The binder covered a long, mostly helical surface of a heavy metal resistance protein from Burkholderiales, where small nonpolar patches lay among charged side chains and glutamines. It was a 90-residue minibinder with two helices, the first of which ran along this surface. All structures and outcomes described here were computed, and remain plausible predictions that no experiment has checked.

Target sequence: MHPSILFTALLSGPILVTAPSAALAQHAAHHPSVAPERATPYAGMQGRDIKALSPQQVADLREGKGMSLALAAELNGFPGPSHVLELADALGLSAEQRARTQQLLEQMKAQARTLGAEVIAAEGRLDALFKEHRVSRDNLLAATLQVANAQGQLRAAHLEYHLSMSELLTARQIAVYNQLRGY

Starting binder: DERERRLARLYRENSAVMSAKFTVSQAQNRAAASFIDLAAELDASPGSSEESRSSARRTHEATSAELQRVAAGLLREQDRVRERIRELRQ

Computed backbone of the complex, before any changes:
Amino acid sequence: MHPSILFTALLSGPILVTAPSAALAQHAAHHPSVAPERATPYAGMQGRDIKALSPQQVADLREGKGMSLALAAELNGFPGPSHVLELADALGLSAEQRARTQQLLEQMKAQARTLGAEVIAAEGRLDALFKEHRVSRDNLLAATLQVANAQGQLRAAHLEYHLSMSELLTARQIAVYNQLRGY
Amino acid sequence: DERERRLARLYRENSAVMSAKFTVSQAQNRAAASFIDLAAELDASPGSSEESRSSARRTHEATSAELQRVAAGLLREQDRVRERIRELRQ
Repeated sequence: MHPSILFTALLSGPILVTAPSAALAQHAAHHPSVAPERATPYAGMQGRDIKALSPQQVADLREGKGMSLALAAELNGFPGPSHVLELADALGLSAEQRARTQQLLEQMKAQARTLGAEVIAAEGRLDALFKEHRVSRDNLLAATLQVANAQGQLRAAHLEYHLSMSELLTARQIAVYNQLRGY
Repeated sequence: DERERRLARLYRENSAVMSAKFTVSQAQNRAAASFIDLAAELDASPGSSEESRSSARRTHEATSAELQRVAAGLLREQDRVRERIRELRQ
């Protein structure tokens, strides 16, 4: 296990954007030779910029899409702001409830886009360690934990807005929501 | 209406706590990224010492612990706000 050295900025100072952007220009566009018929689940994926993320996953992360991250809340009686707003009339939302739901939806999307970019960056950093043959035991653990933390924070952000919706809606509104959604 | 005004204040307080938690999450992500970058740089340096590598790891662990303490405090604050909301909505 290689010990690693870290100099970390303290909490009170904003970690201004370190400029690792120059590393992005180092991606080589090496394409594999013609692959045979899809005999393995990974054939063809070696051409991706970040091998663990499909182009669609990258797009969804950048756009702050739900990506099924909040199903634990949605399918267990905790409605989310997007579908609540779509059903606002059928749920009988008051003007205040509607305005608050819109605010929650906008905040959720903004946070999800930022945290999605963090997931992409963390996966990209992990991929680069292998691509550049610079992986060690210490940096592998740190990079994989960063991916896990970024993914966890993105999921938690989606789930927390479902909690906020449950605090805004009445039990009757939640019951109607579940019925309309088929749950 | 007094109950509604109290609820509106509590909803705003909860939003503020959620924003603070988000800021701490971003700080945690930046701290981890900085550690990974520094570790890779020192691994690539032929002259780096074990003490330098150990010192960076200890600094990262201390920063991570500090950020975790701040996050835990925000979770406790959010729990208090959510409990007050639940009490008013009964």

Each trial mutated the baseline, meaning the best design up to that point.

## Trial 1: Q26→L and R89→K

Together, Q26→L and R89→K were predicted to stabilize the complex greatly. On the first helix, Q26 had only grazed target T114, whereas leucine settled against both T114 and E118. On the second, lysine kept arginine's hydrogen bonds to the target backbone at E167 and L169. The binder also shifted, and its R30 and R82 gained salt bridges to target E118 and E160, respectively. Better nonpolar packing may have helped, but neither mutation was tested alone. Both entered the baseline.

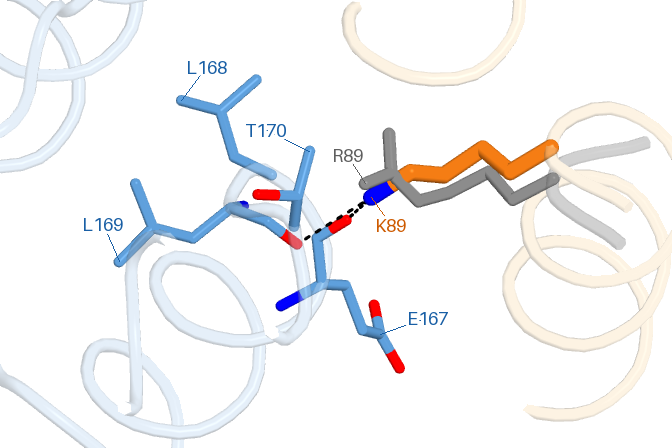
R89→K beside target E167, L168, L169 and T170, with the old side chain gray, the new one orange and target residues blue. Only one of the repeated predictions is pictured each time, with dashes for its possible hydrogen bonds; some don't hold up in repeat predictions, and the text doesn't count them.

## Trial 2: R86→K

R86→K left the modelled interaction about the same. This second-helix arginine had formed a salt bridge with target E167, while lysine found no lasting partner. The bridge seemed dispensable, perhaps because binder R82 also paired with E167. The baseline kept R86.

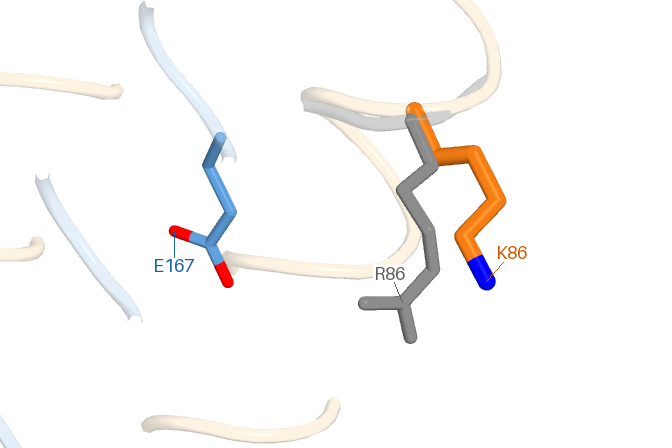
R86→K near target E167.

## Trial 3: N14→I

With N14→I, the modelled interface deteriorated. The first-helix asparagine had hydrogen-bonded to target S164, which an isoleucine side chain cannot do, and the replacement merely brushed target R100. Binder M18 also lost its packing against target E160 and S164, suggesting that N14 helped seat this stretch of helix. The mutation was dropped.

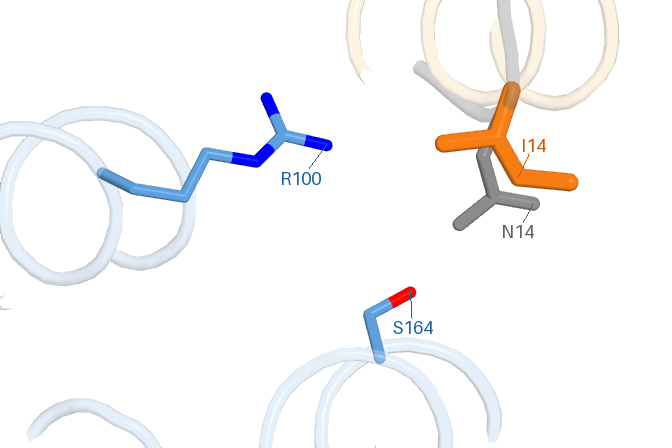
N14→I with target R100 and S164.

## Trial 4: F22→Y and A33→M

The modelled interaction became much weaker with F22→Y and A33→M, both on the first helix. Tyrosine kept phenylalanine's contacts with target Q111, T114 and L115 and added a hydrogen bond to T114. Methionine extended alanine's contact with target R125 to A121, A122 and Q146. These added contacts did not explain the loss, though crowding or the cost of burying a hydroxyl may have contributed. Neither mutation was kept.

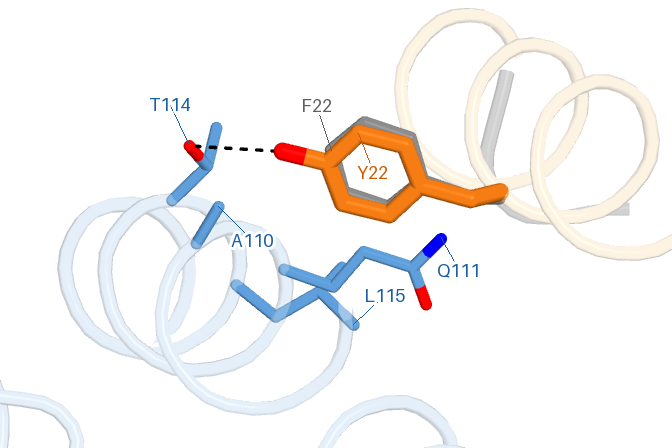
F22→Y among target A110, Q111, T114 and L115.

## Trial 5: K21→R and R30→E

Combining K21→R and R30→E on the first helix was predicted to destabilize the complex. Arginine preserved lysine's salt bridge to target E160, but the charge reversal at position 30 broke the one to target E118. Binder N14 and M18 also lost touch with target S164, so the cost may have arisen partly away from the mutated sites. The baseline stood.

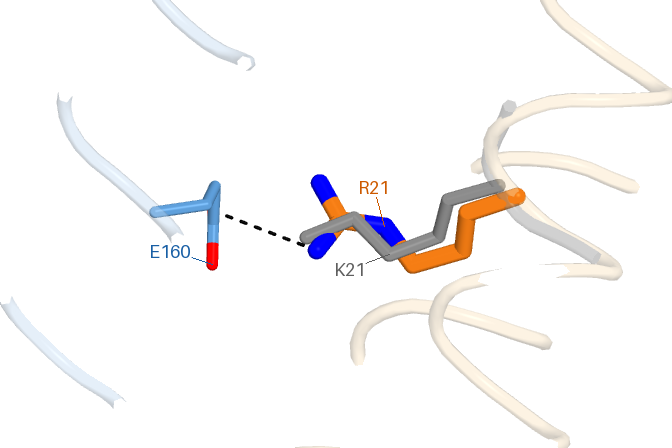
K21→R beside target E160.

## Trial 6: S15→N and L26→R

After S15→N and L26→R, the modelled interface deteriorated sharply. On the first helix, S15 had made a backbone hydrogen bond with target Q107; asparagine leaned on that residue and bonded to target Q103. Arginine retained leucine's contact with target T114 and bonded to Q111, but no longer lay against E118. Binder F22 lost T114 too. A charged group may have suited this patch poorly, although its effect was not isolated. Both mutations were discarded.

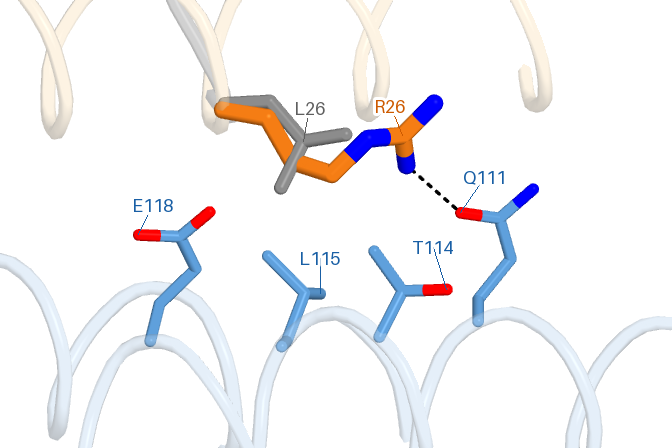
L26→R with target Q111, T114, L115 and E118.

## Trial 7: M18→F and K89→R

Pairing M18→F with the reversion K89→R greatly weakened the modelled interaction. The flexible first-helix methionine had fitted against target E160, Y161 and S164, while the rigid ring reached only E160. Binder N14 and R82 lost hydrogen bonds to target S164, and R82 lost its bridge to E160. Position 89 kept its bonds to the target backbone, so a poor fit at 18 seemed the likelier cause, though unproven. The baseline was retained.

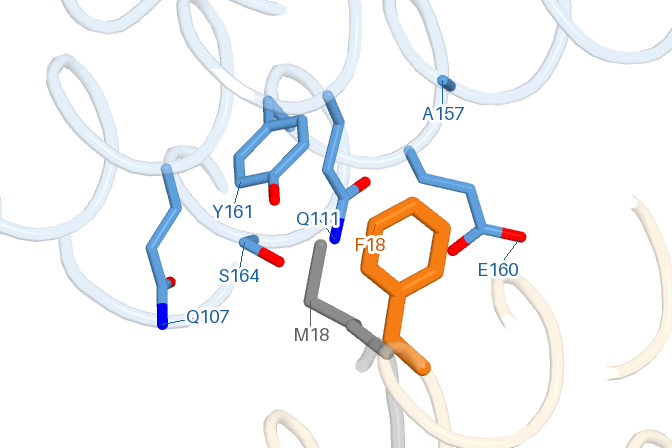
M18→F and its target neighbours, including E160, Y161 and S164.

## Trial 8: N14→Y and A33→Q

N14→Y with A33→Q was predicted to destabilize the complex severely. Tyrosine hydrogen-bonded to target E167 in place of S164, while glutamine rested against target R125 as alanine had. Binder R82 lost its hold on target E160, L163 and S164, possibly because the large ring disturbed that cluster. Neither mutation went forward.

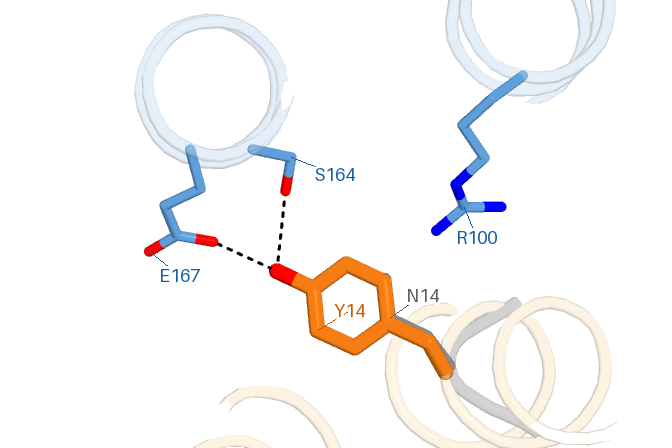
N14→Y near target R100, S164 and E167, with the old binder superimposed on the new pose.

## Trial 9: R12→D and S19→Q

The modelled interaction became stronger with R12→D and S19→Q, both on the first helix. R12 had lacked a steady partner, whereas aspartate formed a salt bridge with target R100, which also gained a hydrogen bond to the backbone of binder A8. At position 19, the longer glutamine bonded to target Q111 instead of Q107. Charge complementarity and extra reach could each have helped, and both mutations joined the baseline.

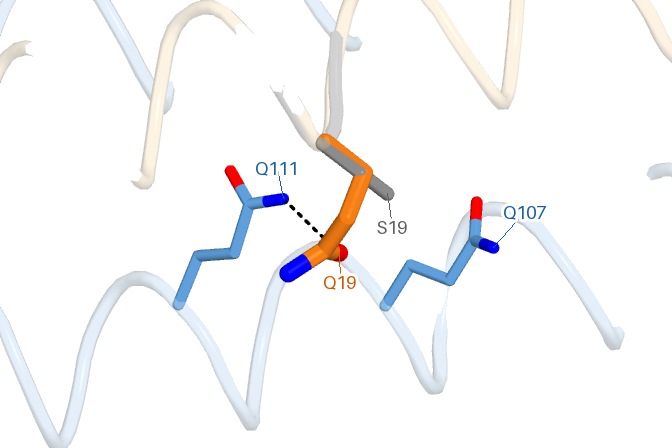
S19→Q with target Q107 and Q111.

## Trial 10: K21→Y and R82→L

K21→Y and R82→L made the modelled interface far worse. Tyrosine gave up lysine's salt bridge to target E160 without finding another partner. Leucine still touched target E167, but lost arginine's bridges to E160 and E167 and its contact with L163. Removing both positive charges probably left this acidic patch poorly compensated. The pair was set aside.

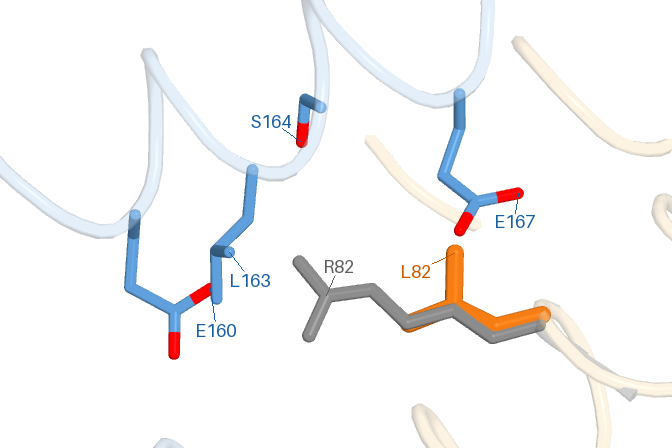
R82→L opposite target E160, L163, S164 and E167.

## Trial 11: S25→G and F35→G

Predicted stability hardly changed with S25→G and F35→G on the first helix. Position 25 exchanged packing against target Q153 for a backbone hydrogen bond to it, and position 35 lost its contact with target A142. Neither side chain appeared essential, even though glycine usually costs a helix some stability. The baseline stayed as it was.

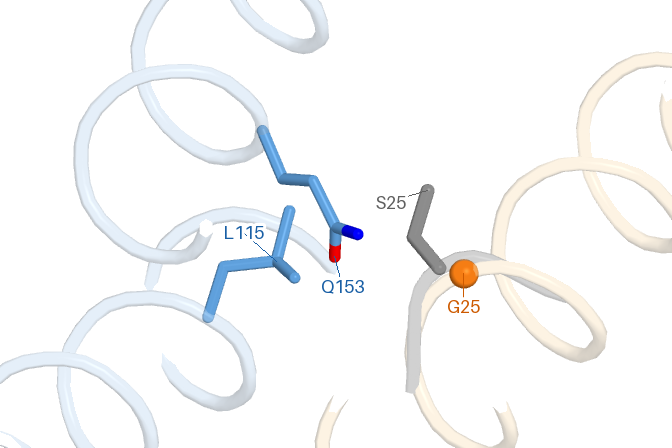
S25→G near target L115 and Q153.

## Trial 12: S15→T

S15→T made no appreciable difference to the modelled interaction. Serine had hydrogen-bonded to target Q107, while the branched threonine only skimmed Q103 and Q107. That bond was probably worth little, as is common where water can substitute. Serine remained.

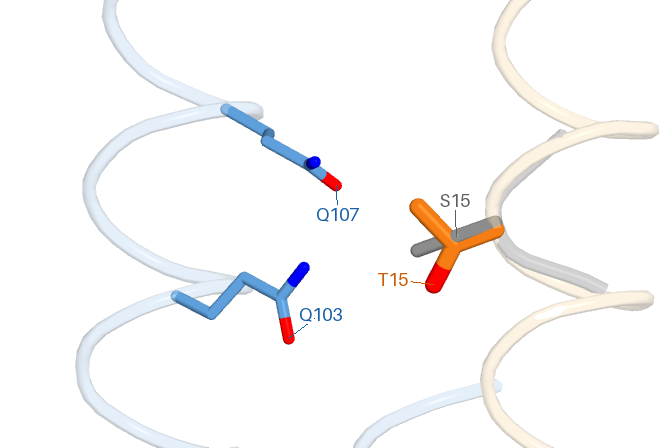
S15→T beside target Q103 and Q107.

## Trial 13: A32→M and R82→P

With A32→M and R82→P, the modelled interaction weakened. On the first helix, methionine kept alanine's contact with target Q146 and added target L10. Proline touched only target E167, losing both of arginine's salt bridges, and binder N14 lost its bond to target S164. As with leucine at 82, the missing charge was a plausible cause, and proline may also have strained the helix. Neither mutation was adopted.

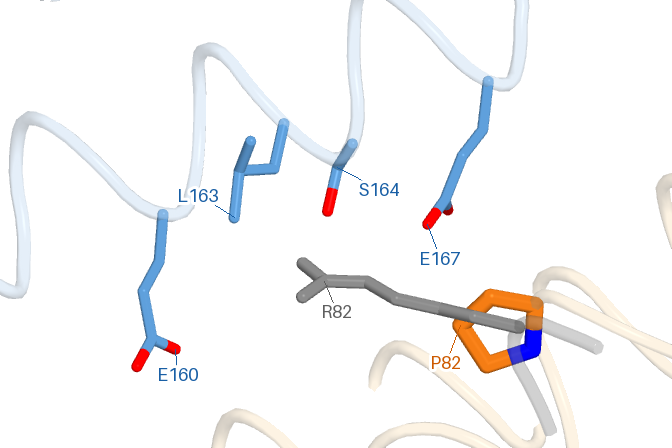
R82→P with target E160, L163, S164 and E167.

## Trial 14: Q78→K

On the second helix, Q78→K was predicted to destabilize the complex greatly. Glutamine had made only glancing contact with target E160, and lysine made none that persisted. Binder R82 lost its packing against target L163, but such small changes did not account for so large an effect. The baseline kept Q78.

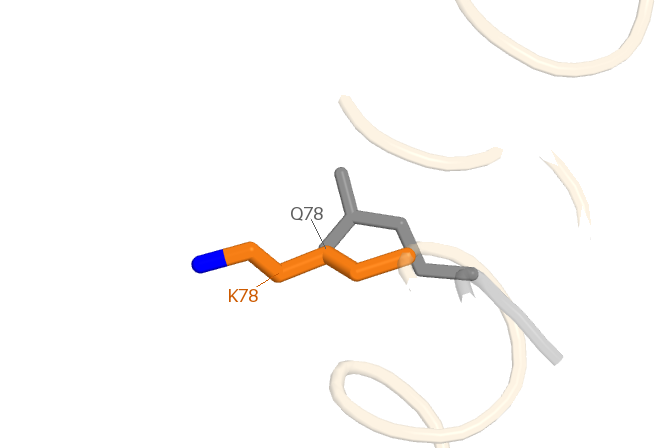
Q78→K, with the old binder superimposed on the new pose and no target residue near enough to draw.

## Trial 15: D43→H

D43→H improved the modelled interface. Late in the first helix, aspartate had hydrogen-bonded to S136 in a target loop. Histidine lay against R134 and S136 of that loop and bonded to the backbone of V135, its ring apparently supplying both packing surface and a polar partner. Elsewhere, target E118 traded its bridge with binder R30 for a hydrogen bond with binder N29, and binder Q28 lost its bond to target Q153. The mutation was kept.

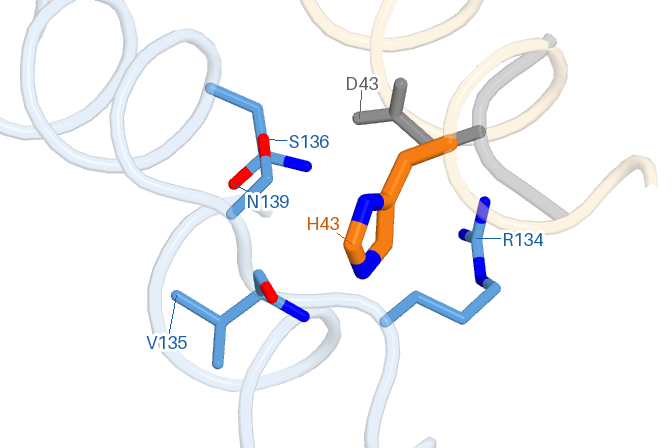
D43→H beside target R134, V135, S136 and N139.

## What the predictions favored

The best design carried R12→D, S19→Q, Q26→L, D43→H and R89→K. Its interface was confidently modelled, and its predicted interaction was far stronger than that of the starting binder.

Final binder: DERERRLARLYDENSAVMQAKFTVSLAQNRAAASFIDLAAELHASPGSSEESRSSARRTHEATSAELQRVAAGLLREQDRVRERIRELKQ

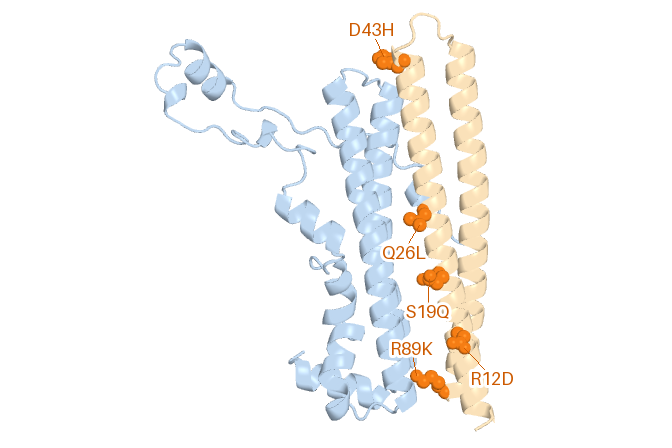
The final complex, with the target pale blue, the binder pale orange and side chains that differ from the start as orange spheres.

The predictions favored a nonpolar centre on the binder's first helix: flexible M18 against target E160, Y161 and S164, with aromatic F22 and aliphatic L26 around target T114. Beside it, they favored small, polar N14 at target S164, and positive K21 and R82 at the acidic patch of target E160 and E167. Acidic D12 facing target R100, the Q19 amide reaching target Q111, H43 against the target loop and basic K89 at the target backbone completed the preferred set, though only H43 was shown to help on its own.

Binder positions 15, 25, 35 and 86 tolerated the substitutions to threonine, glycine, glycine and lysine, respectively. The predictions disfavored isoleucine at 14 and lysine at 78. On the less certain evidence of paired mutations, they also argued against rings at 14 or 18, extra bulk at 22 or 33, arginine at 26, and removing positive charge opposite the target's acidic patch.